# Substitutions in a minibinder against NifX

The target was the nitrogen fixation protein NifX from a Nitrospinota bacterium.

Target sequence: MRVAFATKDGVSVNDHFGWARDFLLYDVSADGTSKAGKITFDGGELDERGNDDKLSGKIDALAGCHIVYSEAIGGSAAARLTNRKILPMVARDERSITGILDMVKTALSGPTPPWLRKITQTSDPSRFDRFDEEDGD

Starting binder: SAREAIYRLMREFLESHGEMFREYLREVAERRRRRGGDIDEEEEEEIRENLRAYAQMFIRMARFFSYLMSRAQ

Folding the sequences together gives this model.
């Protein structure tokens, strides 16, 4: 899972999405976090004339991220991220990048819910017409 | 625990979404007030699309946290 952070200092989520020059990218899994890169923009404002080419370019460059954290974000920018399947988040209680990464890693490393484990063990040969080994996989 | 971390993320997202949504509604109301209700069809369509995106944020949040719960092992 890839998470992007709008940051001025590389430590805290302390920049507005639309104005942010720098985004730090991290890959997060149950096994740990690793820095995936940094994306730098010219820091232009949102062009209220509609389709801001700078905003579109920023959102396109963040493609492949699952979550984008910022200190603040405009309603139109949040809608556009959502349409690109990127979850916009505003940092509230936890504002440190390492703190957020630890929270996400912890969320990914917990036990599988019992109802989910039951589903993954279900075999349904009638659905496949001719065989019966889905749970054995 | 991973369940507690997922709930923290969910709560933070819901609070973030609530603020983004209320601010957008406030902007739309102010826009209508300044224009005396004279908003053209293209602008109305833009507003509808943005409101739809806020509804989609709830749907995507539910799917994302369901995914996190399925990955919690």
């Amino acid at each position: 899972m890839r998470v992007a952070f709008a940051t001025k200092d590389g430590v805290s989520v302390n920049d507005h999405f639309g104005w942010a020059r720098d985004f730090l990218l991290y890959d997060v899994s149950a096994d740990g976090t690793s820095k995936a890169g940094k994306i730098t923009f010219d820091g232009g404002e949102l062009d209220e004339r509609g389709n801001d080419d700078k905003l579109s370019g920023k959102i396109d460059a963040l493609a492949g991220c699952h979550i984008v954290y910022s200190e603040a974000i405009g309603g139109s920018a949040a809608a556009r991220l959502t349409n690109r399947k990127i979850l916009p988040m505003v940092a509230r209680d936890e504002r440190s990048i390492t703190g957020i990464l630890d929270m996400v890693k912890t969320a990914l490393s917990g036990p599988t819910p019992p109802w989910l484990r039951k589903i993954t063990q279900t075999s349904d040969p009638s659905r496949f017409d001719r065989f019966d080994e889905e749970d054995g996989d | 625990s991973a369940r507690e971390a997922i709930y923290r993320l969910m709560r933070e997202f819901l609070e973030s979404h609530g603020e983004m949504f209320r601010e957008y509604l406030r902007e739309v109301a102010e826009r209508r007030r300044r224009r005396g209700g004279d908003i053209d069809e293209e602008e109305e369509e833009e507003i509808r699309e943005n409101l739809r995106a806020y509804a989609q944020m709830f749907i995507r949040m539910a799917r994302f946290f369901s995914y996190l719960m399925s990955r919690a092992q």

Nothing was measured in the laboratory: every structure and outcome here was computed.

## Step 1: E12→A and E15→R

The binder was changed by E12→A and E15→R, and predicted binding improved. Both helix 1 glutamates had sat near the target's D93, acid against acid. A12 removed one charge, while R15 gave up a salt bridge to target R92 and made one to D93. Relieving repulsion probably helped, though neither substitution was tested alone. This became the parent, the best design so far and the basis for further steps.

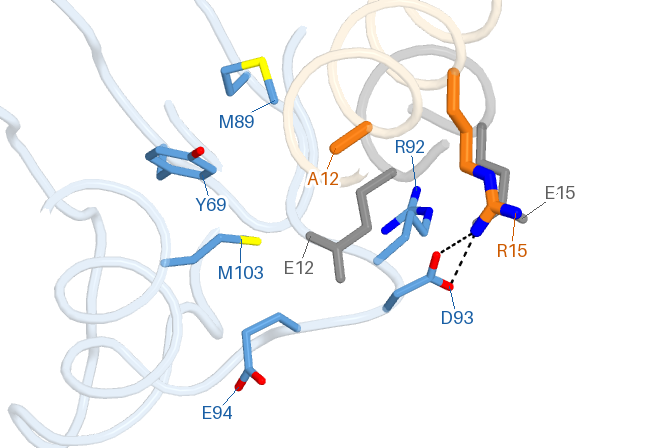
E12→A and E15→R near target M89, R92 and D93, with old side chains gray, new ones orange and target residues blue. In every panel, a dashed line is a polar contact in that particular model; the description keeps to bonds found in a majority of the models.

## Step 2: F13→K and F64→Q

With F13→K and F64→Q, modelled binding appeared diminished. In helix 1, K13 still lay against the target's L87 and M89, but brought a charge to that hydrophobic surface. In helix 2, Q64 lost the phenylalanine's contact with target M1, and the binder shifted. Either polar replacement could have been responsible, and the parent stayed.

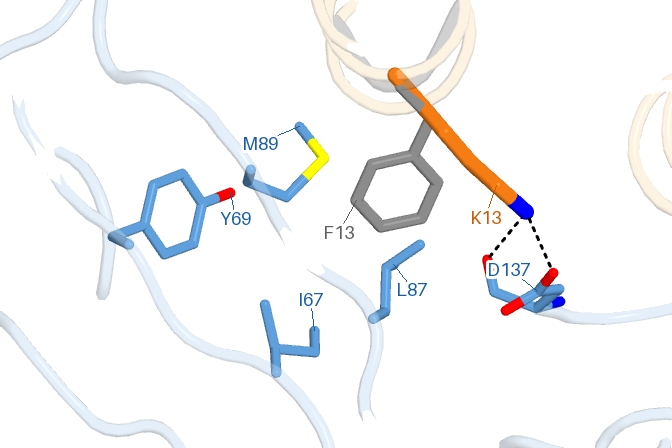
F13→K beside target I67, Y69, L87 and M89.

## Step 3: L9→W

The L9→W variant was expected to bind far more strongly than the parent. From helix 1, leucine had reached only the target's M103 and V104. Tryptophan kept both, extended to M1, I67 and A107, and hydrogen-bonded to Y69. The indole apparently filled a hydrophobic pocket that leucine had left partly empty, with a partner for its ring NH. This variant became the parent.

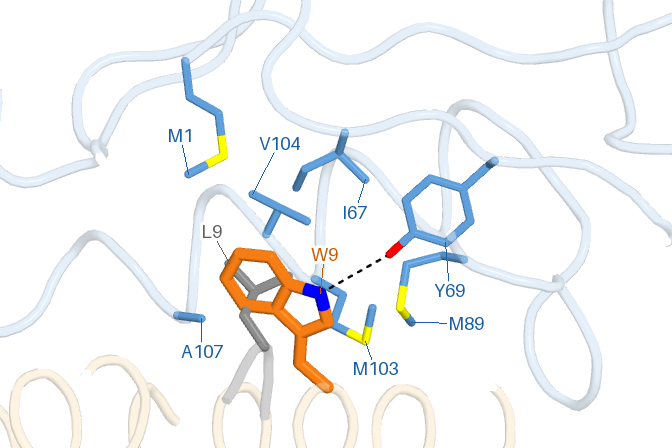
L9→W among target M1, I67, Y69, M103, V104 and A107.

## Step 4: E23→N, L68→E and R71→D

Predicted affinity with E23→N, L68→E and R71→D fell far below the parent's. Near the end of helix 2, R71 had hydrogen-bonded to target T112 and the backbone of L108 and G110; aspartate, short and unable to donate such bonds, lost them. E68 put a charge against target M1, and N23 in helix 1 only grazed target I73. The binder moved, pulling its W9 away from target M1 and I67. The set was dropped.

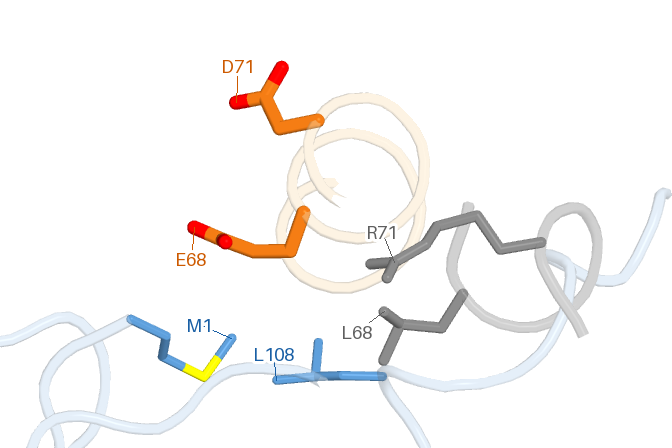
R71→D and L68→E near target M1 and L108, with the old binder laid onto the new pose.

## Step 5: R8→K and M57→F

The binder received R8→K and M57→F, and weaker predicted binding followed. In helix 1, R8 had formed a salt bridge with target E94 and rested on M103; the shorter lysine lost the bridge and scarcely reached M103. In helix 2, F57 kept methionine's contacts with target T82 and L87 and added K85. The lost bridge was the more visible cost, though the ring may also have fitted poorly. Neither was kept.

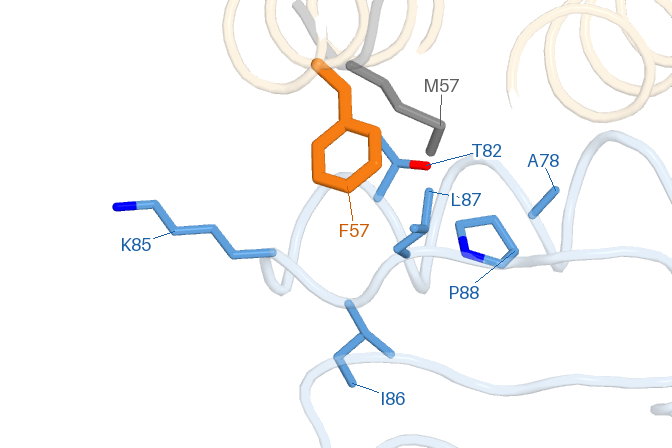
M57→F beside target T82, K85 and L87.

## Step 6: I6→L, M20→L and R34→N

In the presence of I6→L, M20→L and R34→N, computed binding appeared greatly diminished. All lay in helix 1. M20 had touched the target's I73, A78, P88 and V90, whereas leucine held only I73 and V90. L6 kept target A107 and added P113, and position 34 made no lasting contact either way. The binder shifted, perhaps because one of the leucines had an unsuitable shape, and the parent was retained.

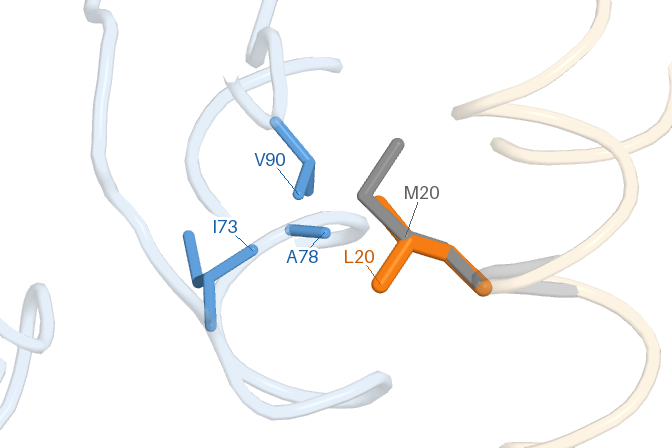
M20→L near target I73, A78 and V90, with the old binder laid onto the new pose.

## Step 7: E23→K

The E23→K variant was expected to bind about as well as the parent. Glutamate had rested on target G75; lysine also covered G74 and hydrogen-bonded to the backbone of I73. This loop evidently tolerated either charge, and the substitution was not adopted here.

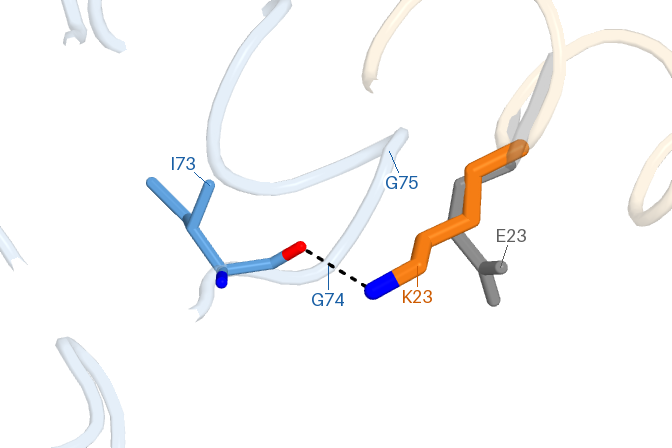
E23→K against target I73, G74 and G75.

## Step 8: S70→Y

Predicted affinity with S70→Y did not depart appreciably from the parent's. Late in helix 2, serine had only brushed target L116, and tyrosine found no stable partner. The binder's R63 gained a salt bridge to target E133 while its R71 lost a bond to target G110, perhaps an even trade. Serine stayed.

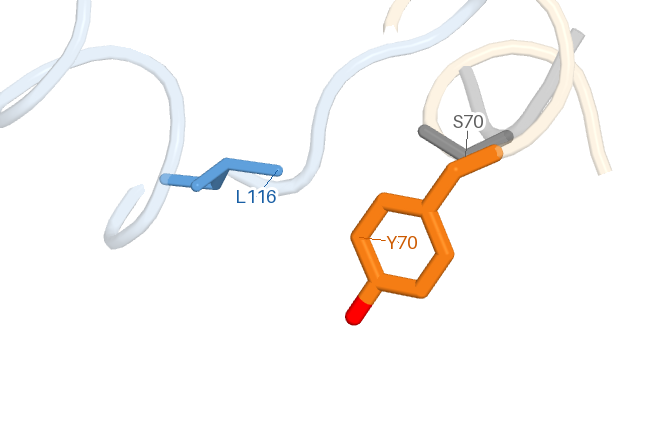
S70→Y near target L116.

## Step 9: A5→D, E19→N and E27→R

Helix 1 was changed by A5→D, E19→N and E27→R, and predicted binding suffered badly. No reliable placement emerged, so only the parent's contacts offered clues. A5 had nestled against target M103, T106 and A107, probably an awkward place for a charge. E19 had paired with target R92, and E27 had hydrogen-bonded to target G75 and S76. Any of these could have mattered, and the set was discarded.

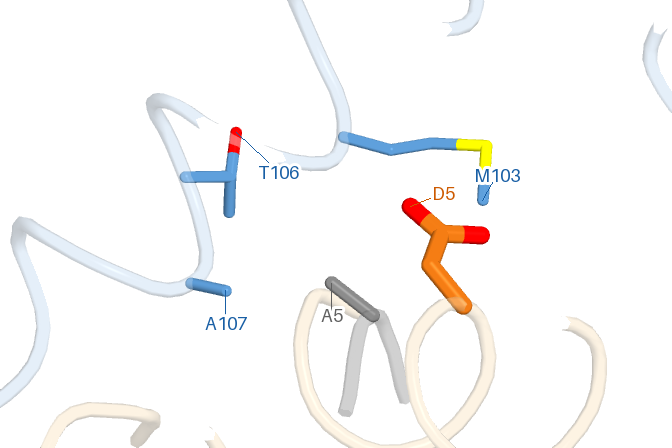
A5→D with target M103, T106 and A107.

## Step 10: A2→Y and M61→Y

With A2→Y and M61→Y, modelled binding appeared weaker. At the start of helix 1, Y2 lay on target T106, G110 and P111, where alanine had made only glancing contact. In helix 2, Y61 kept target L87 but lost F128, possibly because a rigid ring could not follow methionine's path. The salt bridge from binder R8 to target E94 also disappeared. The parent stood.

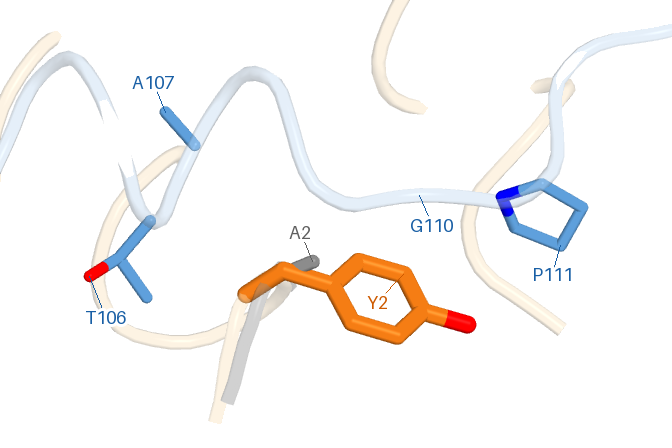
A2→Y beside target T106, G110 and P111.

## Step 11: A2→M, R15→H and Y67→F

The variant carrying A2→M, R15→H and Y67→F was expected to bind less well than the parent. M2 gained contact with target A107, S109 and G110, but H15, shorter than arginine and mostly neutral, lost the salt bridge to target D93. In helix 2, F67 let go of target L116 and F131. Those losses plausibly outweighed the gain, and none of the substitutions was kept.

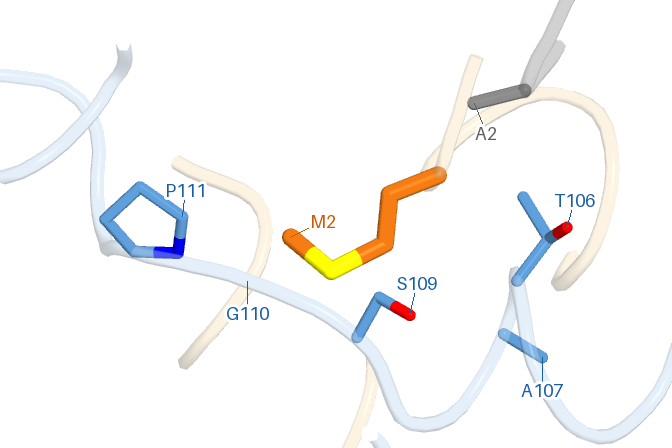
A2→M beside target A107, S109 and G110.

## Step 12: A12→L, Y54→H and F64→L

Predicted affinity declined sharply with A12→L, Y54→H and F64→L. The binder's F64 had lain against the target's aromatic F128 and F131, and leucine held neither. H54, also in helix 2, kept tyrosine's hydrogen bond to the target G75 backbone but lost A79. L12 pressed on target D93 and M103, and the binder shifted. Lost aromatic packing or crowding at position 12 could explain this. The parent remained.

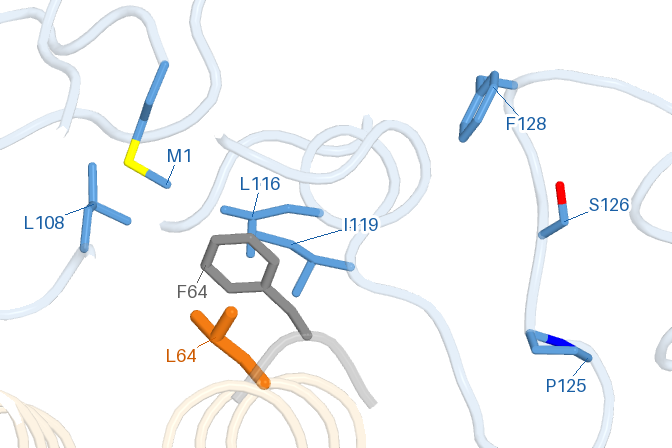
F64→L near target M1, L108, L116 and F128.

## Step 13: R34→D

The binder was changed by R34→D, with no net effect on predicted binding. Neither residue engaged the target consistently from this far end of helix 1, which also made R34→N an unlikely culprit in step 6. Arginine was retained.

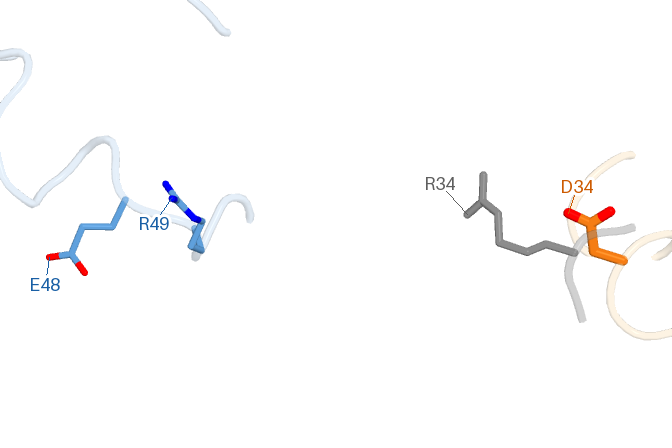
R34→D with target E48 and R49.

## Step 14: R8→E and F13→L

In the presence of R8→E and F13→L, computed binding appeared much weaker, and the binder could not be placed with confidence. Glutamate would have faced target E94 with a like charge where arginine had made a salt bridge, and leucine offered less surface to target L87 and M89. Both explanations remained inferences, and the pair was rejected.

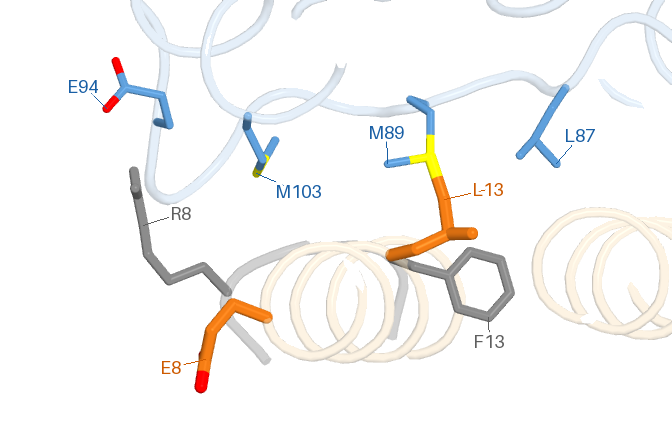
F13→L and R8→E with target L87, M89, E94 and M103.

## Step 15: F13→M and E27→A

The variant with F13→M and E27→A was expected to bind far more weakly than the parent. M13 still touched target L87 and M89, though without a flat ring. A27 could not replace glutamate's hydrogen bonds to the target's G75 and S76 backbone and S76 side chain. The binder shifted, perhaps for want of that anchor, and neither substitution went forward.

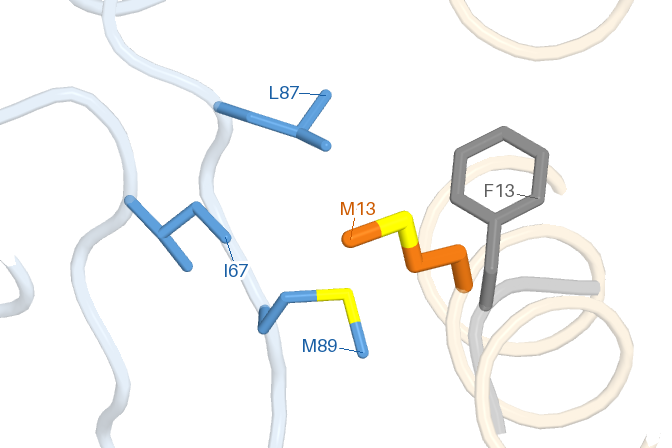
F13→M beside target I67, L87 and M89.

## Step 16: S70→L

Predicted affinity with S70→L stayed level with the parent's. Leucine reached target W115, where serine had merely skimmed L116. As with tyrosine, added bulk seemed to matter little at this edge of the interface, so serine remained.

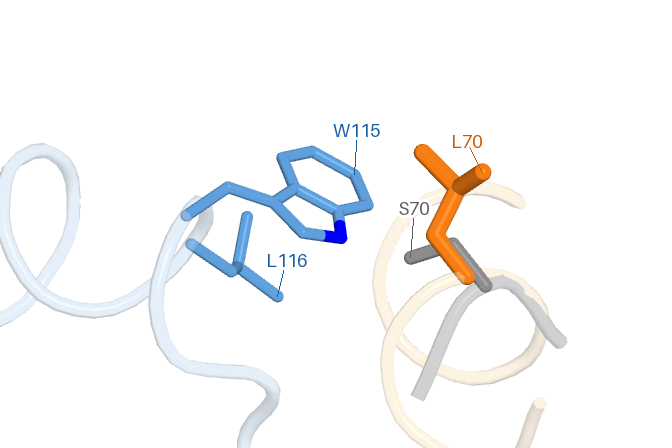
S70→L near target W115 and L116.

## Step 17: M20→N, E23→K and Y54→F

The binder was changed by M20→N, E23→K and Y54→F, and predicted binding was enhanced. N20 surrendered much of methionine's packing but kept target A78 and hydrogen-bonded to the P88 backbone, which leucine could not have done. K23 again bonded to the target I73 backbone. F54 lost the hydroxyl's bond to target G75 but stayed on A79, which the binder's Y24 now also reached. Since E23→K alone had been neutral, the gain probably involved N20, F54 or the combination. This became the parent.

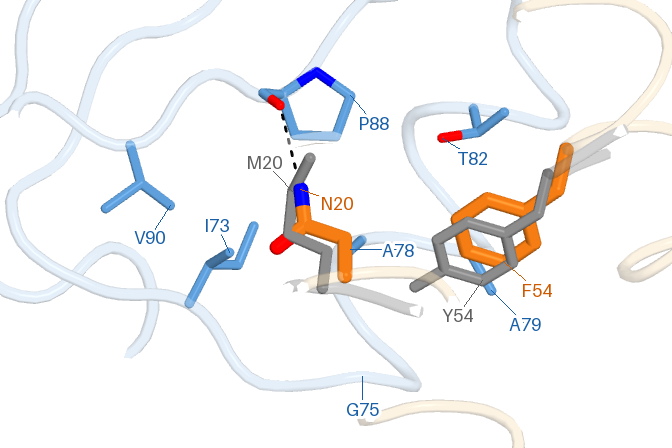
M20→N and Y54→F among target I73, G75, A78, A79 and P88.

## Step 18: R60→G and M61→I

With R60→G and M61→I, modelled binding appeared greatly diminished. R60 had only lightly touched target K85 and D132, but glycine could have destabilized helix 2. The β-branched I61 lost methionine's contacts with target L87 and F128, and binder F64 came off target L108. The parent was kept.

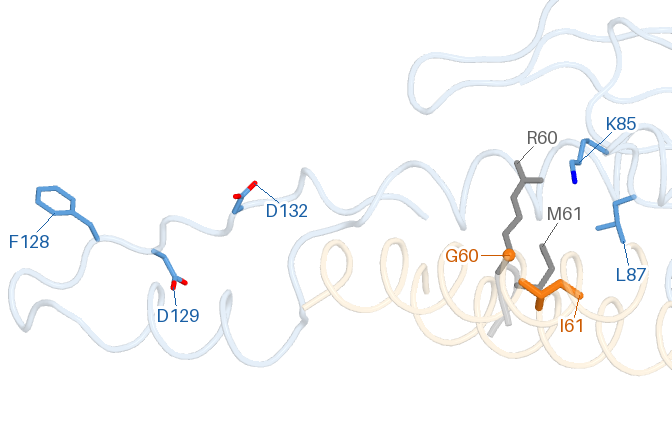
R60→G and M61→I near target K85, L87, F128 and D132.

## What NifX wants from a binder

The best design came from step 17 and carried L9→W, E12→A, E15→R, M20→N, E23→K and Y54→F. It had a confidently modelled interface and was predicted to bind far better than the starting binder.

Final binder: SAREAIYRWMRAFLRSHGENFRKYLREVAERRRRRGGDIDEEEEEEIRENLRAFAQMFIRMARFFSYLMSRAQ

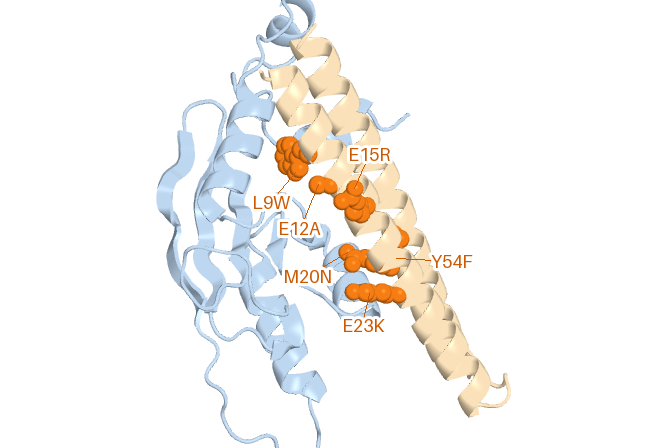
The final complex, with the target pale blue, the binder pale orange and side chains that differ from the start as orange spheres.

The predictions most clearly favored tryptophan at binder position 9, filling the pocket beside target I67, Y69 and V104. Other preferences rested on grouped substitutions and were less certain. Hydrophobic contact favored a small A5 against target A107, aromatic F13 on L87 and M89, flexible M57 and M61 around L87, and F64 on F128 and F131.

Around that core, the favored charges were binder R8 for target E94, R15 for D93 and E19 for R92, with a small, neutral residue at 12. Binder N20, E27 and R71 supplied hydrogen bonds to the target's backbone, and F54 covered target A79. Binder positions 34 and 70 tolerated change, and 23 took either charge.

The predictions argued against acids facing target D93 or E94, charges on the hydrophobic surfaces, and replacements that gave up the binder's aromatic rings at 13 and 64 or its polar anchors at 27 and 71.